# Editing a minibinder against a gammaproteobacterial restriction endonuclease

The target was a restriction endonuclease from Gammaproteobacteria, possibly a single domain of it.

Target sequence: MSIENIDGRVTKVQGFRGTICSVEREDYLIRKINGEPQPEVEAAKKSLLILKNNVEGLIKGLWWNDFELLIDLIFSQSGWQRVSVLGKTEKDIDLDVFSPVSQKRAFVQVKSTTNLKQFHEYYGIYKEYKQYDEMFFVYHTINENNNLEIDDPRVTVWDISRIADLVINAGLISWLIEKRT

Starting binder sequence: SLFEKKYKRKIKKQAKKIIKLSKKWIKGEKPRESMIHFLNRTIELSAEGEYLAALGMAQMVLKNAPEALPDDPAKAKIMKKEAKKLIKFVKKLV

Structure prediction before any mutation:
């Protein structure tokens, strides 16, 4: 079944008046009034969930340097600029980035796999550096049963679910597929 | 099946062997963690019956062994040999 048929069901009702449009339009209105979801909308939501799960799997299969490059691309497409031109990137920091919109500088650490101990080691390093307004700690796989949590509003943690959403929204799925081929 | 159980066990044992080599030989933290991740995923996916995905993870171990051991071609060659054995076992279930 083509996407045009699914997209066009509401459009077809609107776009080809004078056929059996009144029957389909009436059924649509009854579902809307009763709060029943449209089948095509539910199918699209289900497809997006499947896509996200597949994107997560692709991310988890990246070699570590390709994973870092993916995160770098996400930051770049979000308006952050690398500060590496000035040679100010510290040895223990994966990305040193500046947002011209927010005027904030961020410490970014990227880990394929991590645990609570490693997170706290990098958090400690972040706190020693006075020049960073924010810290991002990014991982796709964690060797703990618990999510990483920290009571510090300057710290943002990205897990696999968040990264997958960012990849999808940034239009990086084709890049990711190519890297995994 | 007994065939399936046999090869799942062989996969786990071989992957754990390569994990041990990875911990011993790979000096860079990030390549070491990435290699161990692929090996753990191979075990996990095989246990779940996802054999094509497990094969993909085992193939990443083979592909990236040289970059994981850039200063020691002899050890990289050994790791590639062990990864090929792992791939062979996974293929029995694909």
């Amino acid at each position: 079944m083509s996407i045009e048929n699914i997209d066009g069901r509401v459009t077809k009702v609107q776009g080809f008046r004078g056929t059996i449009c009144s029957v389909e339009r009436e059924d649509y209105l009854i579902r809307k009034i009763n709060g029943e979801p449209q089948p095509e909308v539910e199918a699209a939501k289900k497809s997006l969930l499947i896509l996200k799960n597949n994107v997560e799997g692709l991310i988890k299969g990246l070699w570590w340097n390709d994973f870092e490059l993916l995160i770098d691309l996400i930051f770049s497409q979000s308006g952050w600029q690398r500060v590496s031109v000035l040679g100010k990137t510290e040895k223990d920091i994966d990305l040193d980035v500046f947002s011209p919109v927010s005027q904030k500088r961020a410490f970014v650490q990227v880990k394929s796999t991590t645990n609570l101990k490693q997170f706290h080691e990098y958090y400690g390093i972040y706190k020693e550096y006075k020049q960073y307004d924010e810290m991002f700690f990014v991982y796709h796989t964690i060797n703990e049963n618990n999510n990483l949590e920290i009571d510090d509003p300057r710290v943002t943690v990205w897990d696999i679910s968040r990264i997958a959403d960012l990849v999808i929204n940034a239009g990086l799925i084709s890049w990711l597929i190519e890297k995994r081929t | 099946s007994l065939f399936e159980k046999k090869y799942k066990r062989k996969i786990k044992k071989q992957a754990k062997k390569i994990i041990k080599l990875s911990k011993k030989w790979i000096k860079g933290e990030k390549p070491r963690e990435s290699m161990i991740h692929f090996l753990n995923r191979t075990i996990e996916l095989s246990a779940e019956g996802e054999y094509l995905a497990a094969l993909g993870m085992a193939q990443m171990v083979l592909k990236n062994a040289p970059e994981a051991l850039p200063d020691d071609p002899a050890k990289a060659k050994i790791m590639k040999k062990e990864a090929k054995k792992l791939i062979k076992f996974v293929k029995k279930l694909v």

All structures and binding effects described here were predicted by computation, and none was measured in a laboratory.

## 1. M35R

The first candidate made the edit M35R in binder helix 2, where methionine had rested against the target's W63. It ranked far lower than the starting design, which remained the incumbent. No reliable bound pose emerged, perhaps because a charge was poorly tolerated at this hydrophobic contact.

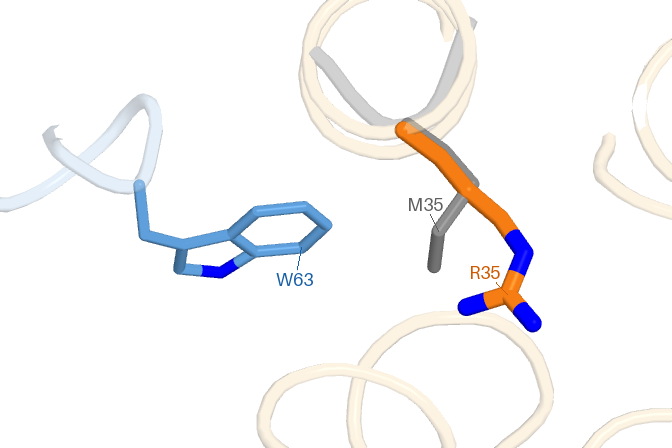
M35R beside target W63, overlaid on the incumbent's pose, with the old side chain gray, the new one orange and target residues blue. Each close-up shows one of several predicted models, with close polar atoms joined by dashes; the text goes by what most predictions agree on, which may be fewer bonds.

## 2. N64Q

N64Q lengthened an amide in binder helix 3 that lay against target W63. The ranking was essentially unchanged, and the incumbent stayed. Glutamine kept the packing and added a hydrogen bond to W63, for no evident predicted benefit.

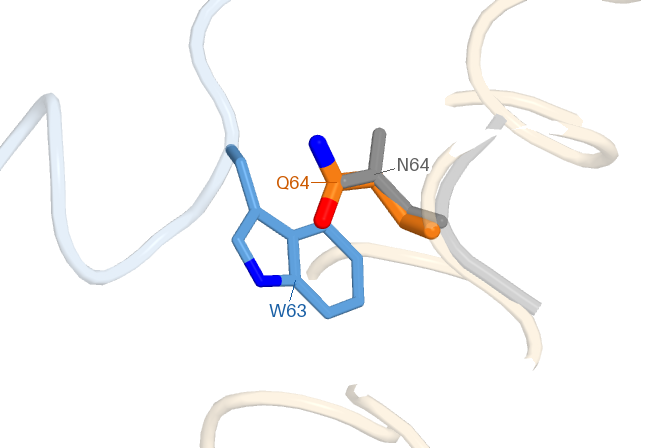
N64Q beside target W63.

## 3. E33W

In helix 2, E33W replaced a glutamate that had formed a salt bridge with target K111 and a hydrogen bond with Q118. This candidate ranked far lower. It could not be placed confidently on the target; the indole was probably too bulky for this polar spot.

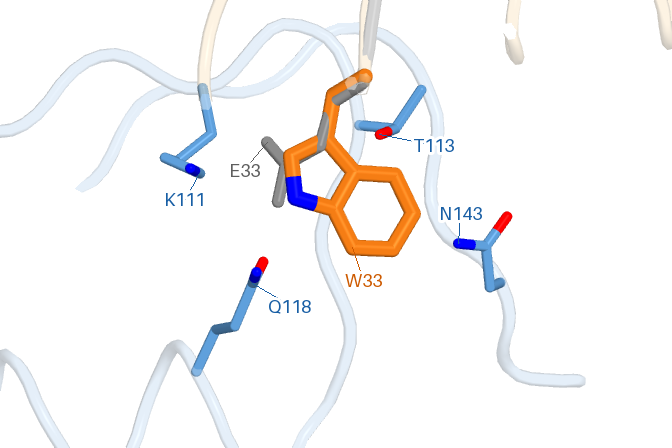
E33W overlaid on the incumbent's pose, with target K111, T113, Q118 and N143.

## 4. P31Y+S34Y

P31Y+S34Y altered helix 2 residues that both nestled against target W63 and W64, with the serine also hydrogen-bonding to the W64 backbone. The pair ranked far lower. No dependable pose was found, suggesting crowding against the tryptophans, though either edit could have been responsible.

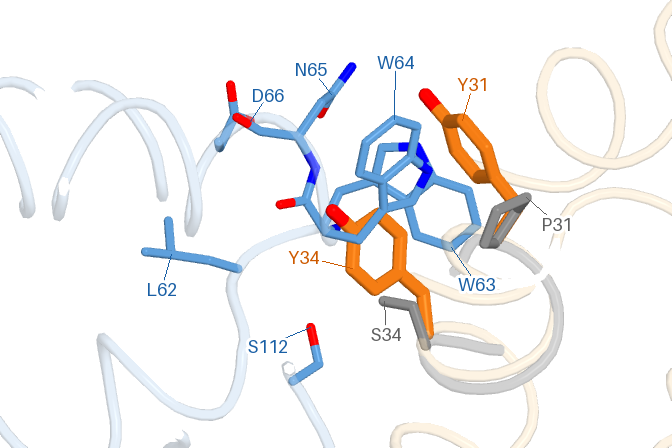
P31Y+S34Y overlaid on the incumbent's pose, with target L62, W63, W64, N65, D66 and S112.

## 5. S34A+N64D

S34A+N64D removed the serine hydroxyl by the target's W64 backbone and made the binder's N64, which touched target W63, acidic. The result ranked far below the incumbent. Its pose was uncertain, and either a lost hydrogen bond or a charge beside the indole might explain that.

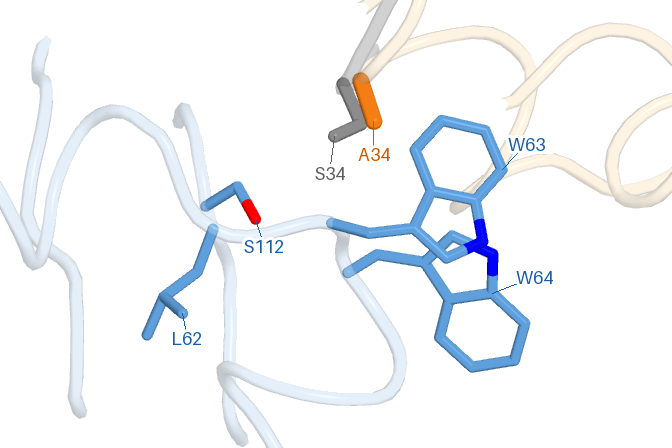
S34A with target L62, W63, W64 and S112.

## 6. F38Y

F38Y added a hydroxyl to a helix 2 ring that lay on target G61, L62 and W63. The candidate ranked lower. Tyrosine hydrogen-bonded to the backbone of those residues but no longer packed against L62. The bonds may not have repaid the cost of burying a larger, more polar group.

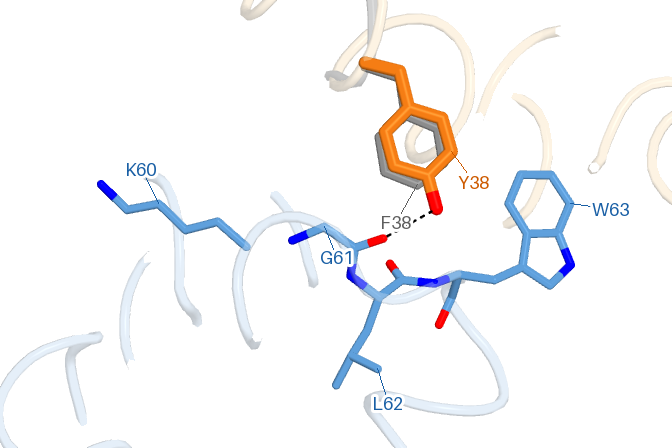
F38Y with target K60, G61, L62 and W63.

## 7. P31L

P31L changed only the proline that sat against target W63 and W64. It ranked far lower, and no convincing complex formed in the model. Since leucine is also nonpolar, the position seemed to need proline's compact shape or its constraint on the backbone.

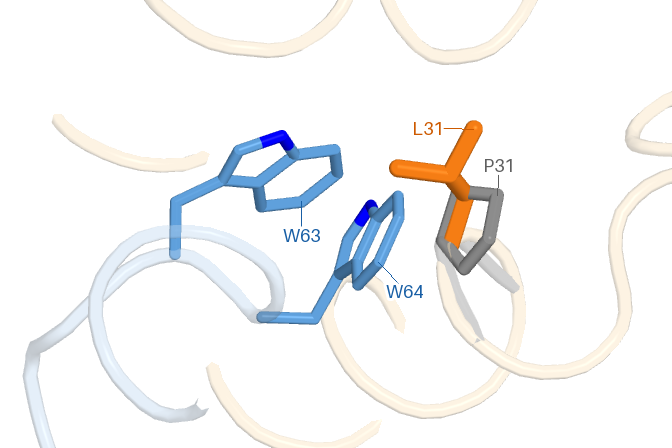
P31L overlaid on the incumbent's pose, with target W63 and W64.

## 8. P31W+F38S

P31W+F38S enlarged the residue against target W63 and W64 and shrank the one covering G61, L62 and W63. This combination also ranked far lower. It lacked a trustworthy pose. Losing proline might have sufficed, given P31L, so the effect of serine remained unknown.

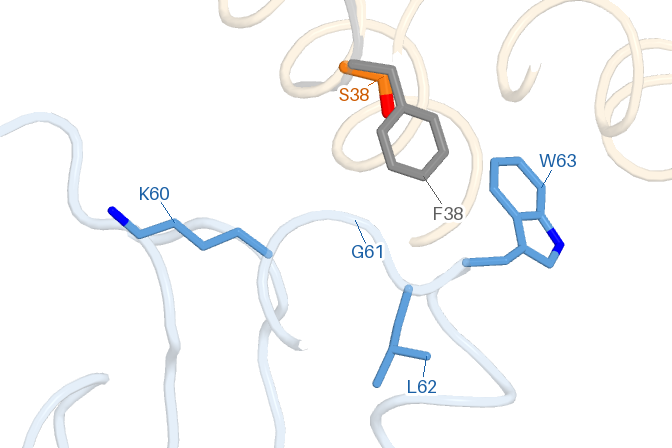
F38S overlaid on the incumbent's pose, with target K60, G61, L62 and W63.

## 9. K30F

K30F replaced a helix 2 lysine that packed against target W64 and E68, formed salt bridges with E68 and D94, and hydrogen-bonded to the V110 backbone. The ranking fell far lower. The binder had no well-defined placement, plausibly because phenylalanine offered the acidic site neither a charge nor a hydrogen-bond donor.

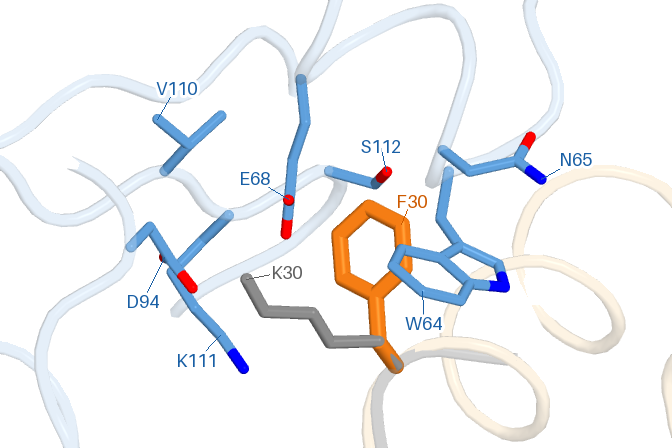
K30F overlaid on the incumbent's pose, with target W64, N65, E68, D94, V110, K111 and S112.

## 10. S22A+E33D

S22A+E33D changed a helix 1 serine with no consistent target contact and shortened the glutamate that engaged target K111 and Q118. The candidate ranked higher and became the incumbent. A22 stayed off the interface, while D33 only grazed K111, T113 and Q118. The contacts did not explain the gain. Alanine may have stabilized the helix, but neither edit was tested alone.

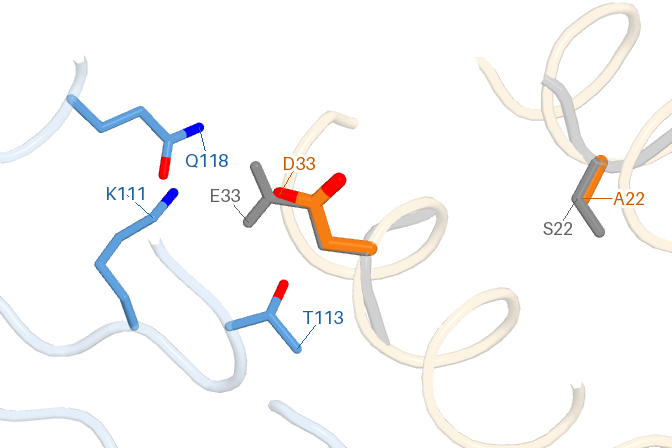
S22A+E33D with target K111, T113 and Q118.

## 11. K30Q+D33T

K30Q+D33T neutralized the lysine paired with target E68 and D94 and the aspartate that brushed K111, T113 and Q118. It ranked far lower than the new incumbent. Q30 still touched W64 and hydrogen-bonded to E68, but the salt bridges and the V110 bond were gone. T33 only skimmed T113, and the binder's H37 stopped packing there. The missing positive charge was a likely, though not isolated, cause.

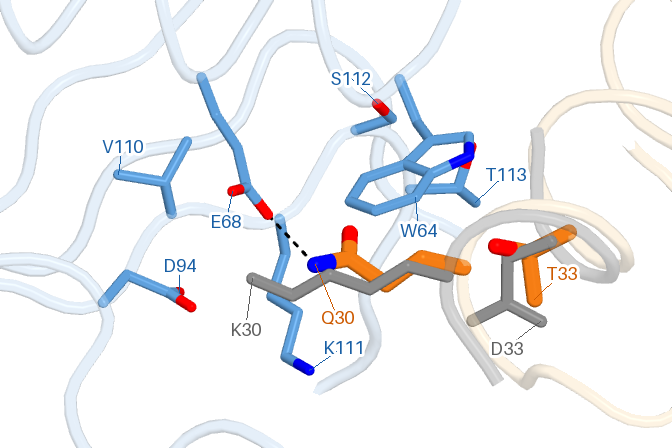
K30Q+D33T with target W64, E68, D94, V110, K111, S112 and T113.

## 12. H37L

H37L removed a helix 2 histidine that hydrogen-bonded to the target's K60 backbone and leaned on T113, H140 and T141. A lower ranking followed. Leucine retained only the T141 contact, although the binder's D33 now packed against T113. Leucine's inability to bond to the backbone probably mattered.

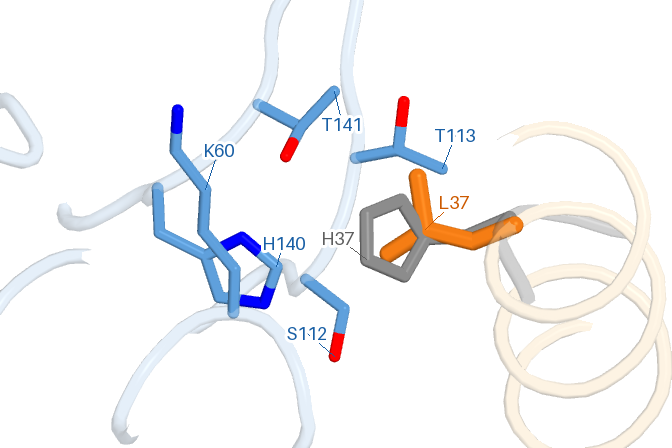
H37L with target K60, S112, T113, H140 and T141.

## 13. F38R

F38R put a long, charged side chain where phenylalanine covered target G61, L62 and W63. The candidate ranked far lower. Arginine touched W63 and hydrogen-bonded to the G61 backbone, but packing on G61 and L62 disappeared, as did that of binder H37 on T113. As with tyrosine, polar bonding seemed a poor substitute for nonpolar contact.

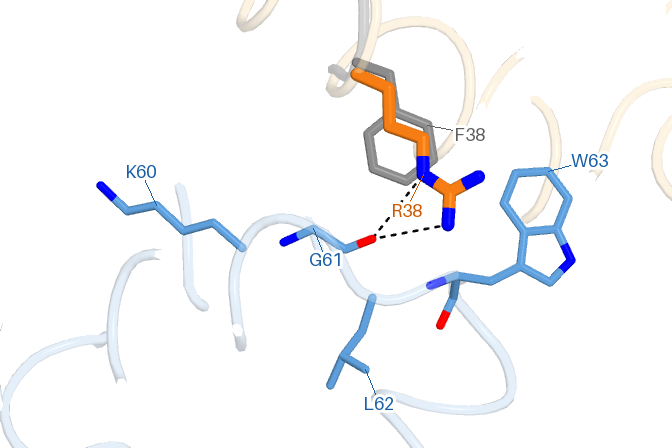
F38R with target K60, G61, L62 and W63.

## 14. E29Y+K30Q

E29Y+K30Q replaced the helix 2 glutamate that engaged target K111 and Q118, along with the lysine that reached E68, D94, V110 and W64. Together they ranked far lower. Y29 kept the Q118 hydrogen bond and Q30 the W64 packing, but neither formed a salt bridge. Suspicion again fell on losing lysine, although tyrosine may have contributed.

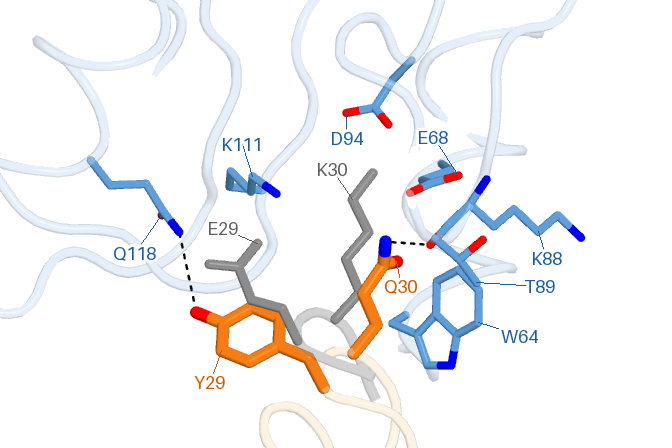
E29Y+K30Q with target W64, E68, K88, T89, D94, K111 and Q118.

## 15. F38L

F38L exchanged the ring over target G61, L62 and W63 for a smaller aliphatic group. It ranked higher and took over as the incumbent. Leucine packed against G61 and W63. Elsewhere, binder K30 lost its V110 bond, E67 stopped packing on W63, and R41 approached the like-charged target K60. Those shifts did not explain the gain, but a compact nonpolar group may have fitted the loop better.

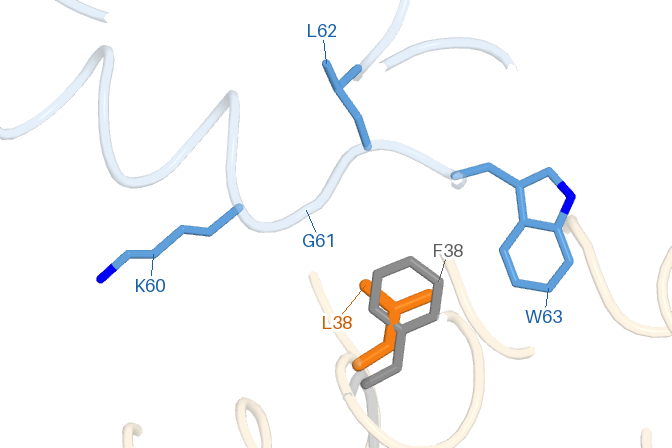
F38L with target K60, G61, L62 and W63.

## 16. H37N+E67D

H37N+E67D changed the histidine that bonded to the target's K60 backbone and touched K60, T113, H140 and T141, plus a helix 3 glutamate hydrogen-bonded to W63 and N65. The pair ranked higher, giving a new incumbent. N37 kept the backbone bond and T113 contact, and D67 kept the W63 bond. Binder K30 regained its V110 bond, while R41 packed against K60. Shorter polar groups may have seated the binder better, though the credit could not be divided.

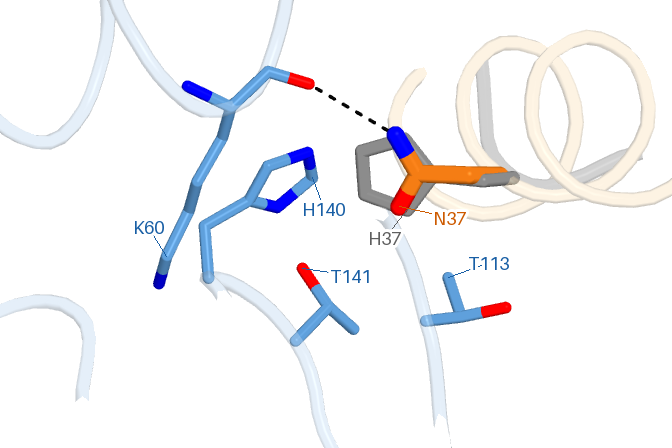
H37N with target K60, T113, H140 and T141.

## 17. D33Y+K63W

D33Y+K63W introduced aromatics where binder D33 lightly touched target K111, T113 and Q118, and where binder K63, in helix 3, grazed K179 and T181. This candidate ranked far lower. No credible pose resulted. Bulk at position 33 was a plausible cause, echoing E33W, but the tryptophan could also have interfered.

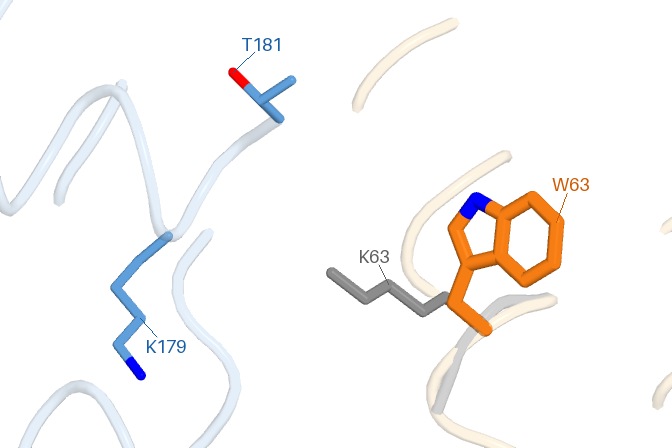
K63W overlaid on the incumbent's pose, with target K179 and T181.

## 18. E29D

E29D shortened the glutamate that formed a salt bridge with target K111 and a hydrogen bond with Q118. It ranked about level with the incumbent, which was retained. Aspartate made no lasting target contact, so those interactions apparently added little to predicted binding.

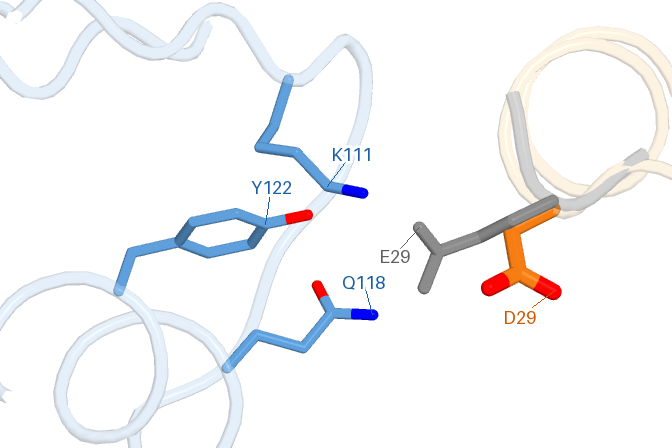
E29D with target K111, Q118 and Y122.

## The final design and what the target favored

The best design was candidate 16, carrying S22A+E33D+H37N+F38L+E67D. It ranked far higher than the start, with a confidently predicted interface.

Final binder sequence: SLFEKKYKRKIKKQAKKIIKLAKKWIKGEKPRDSMINLLNRTIELSAEGEYLAALGMAQMVLKNAPDALPDDPAKAKIMKKEAKKLIKFVKKLV

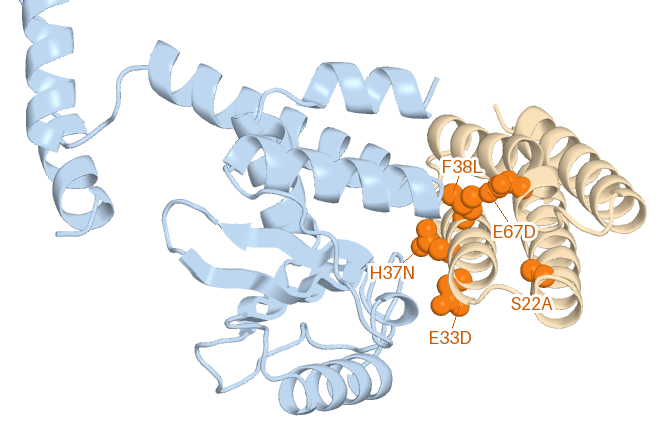
The whole final complex, with the target pale blue, the binder pale orange and side chains that differ from the start as orange spheres.

The predictions favored a close, largely nonpolar fit around the target's G61, W63 and W64, supplied by binder P31, S34, M35, L38 and M57, with N64 and A68 also against W63. Proline at 31 and methionine at 35 were worth keeping, as was serine at 34, although it was only replaced in paired edits. Position 38 did best with leucine, while 64 accepted either amide.

Among polar contacts, the predictions favored lysine at binder position 30, facing target E68, D94 and the V110 backbone, and a hydrogen-bonding group at 37 for the K60 backbone. Aspartates at 33 and 67 belonged to higher-ranking pairs, without being isolated, and the salt bridge from 29 appeared dispensable.

The predictions argued against removing the charge at 30, enlarging 31, placing aromatics at 33, or putting arginine at 35 or polar groups at 38. New hydrogen bonds did not by themselves raise the ranking, and every edit carried forward made a side chain smaller.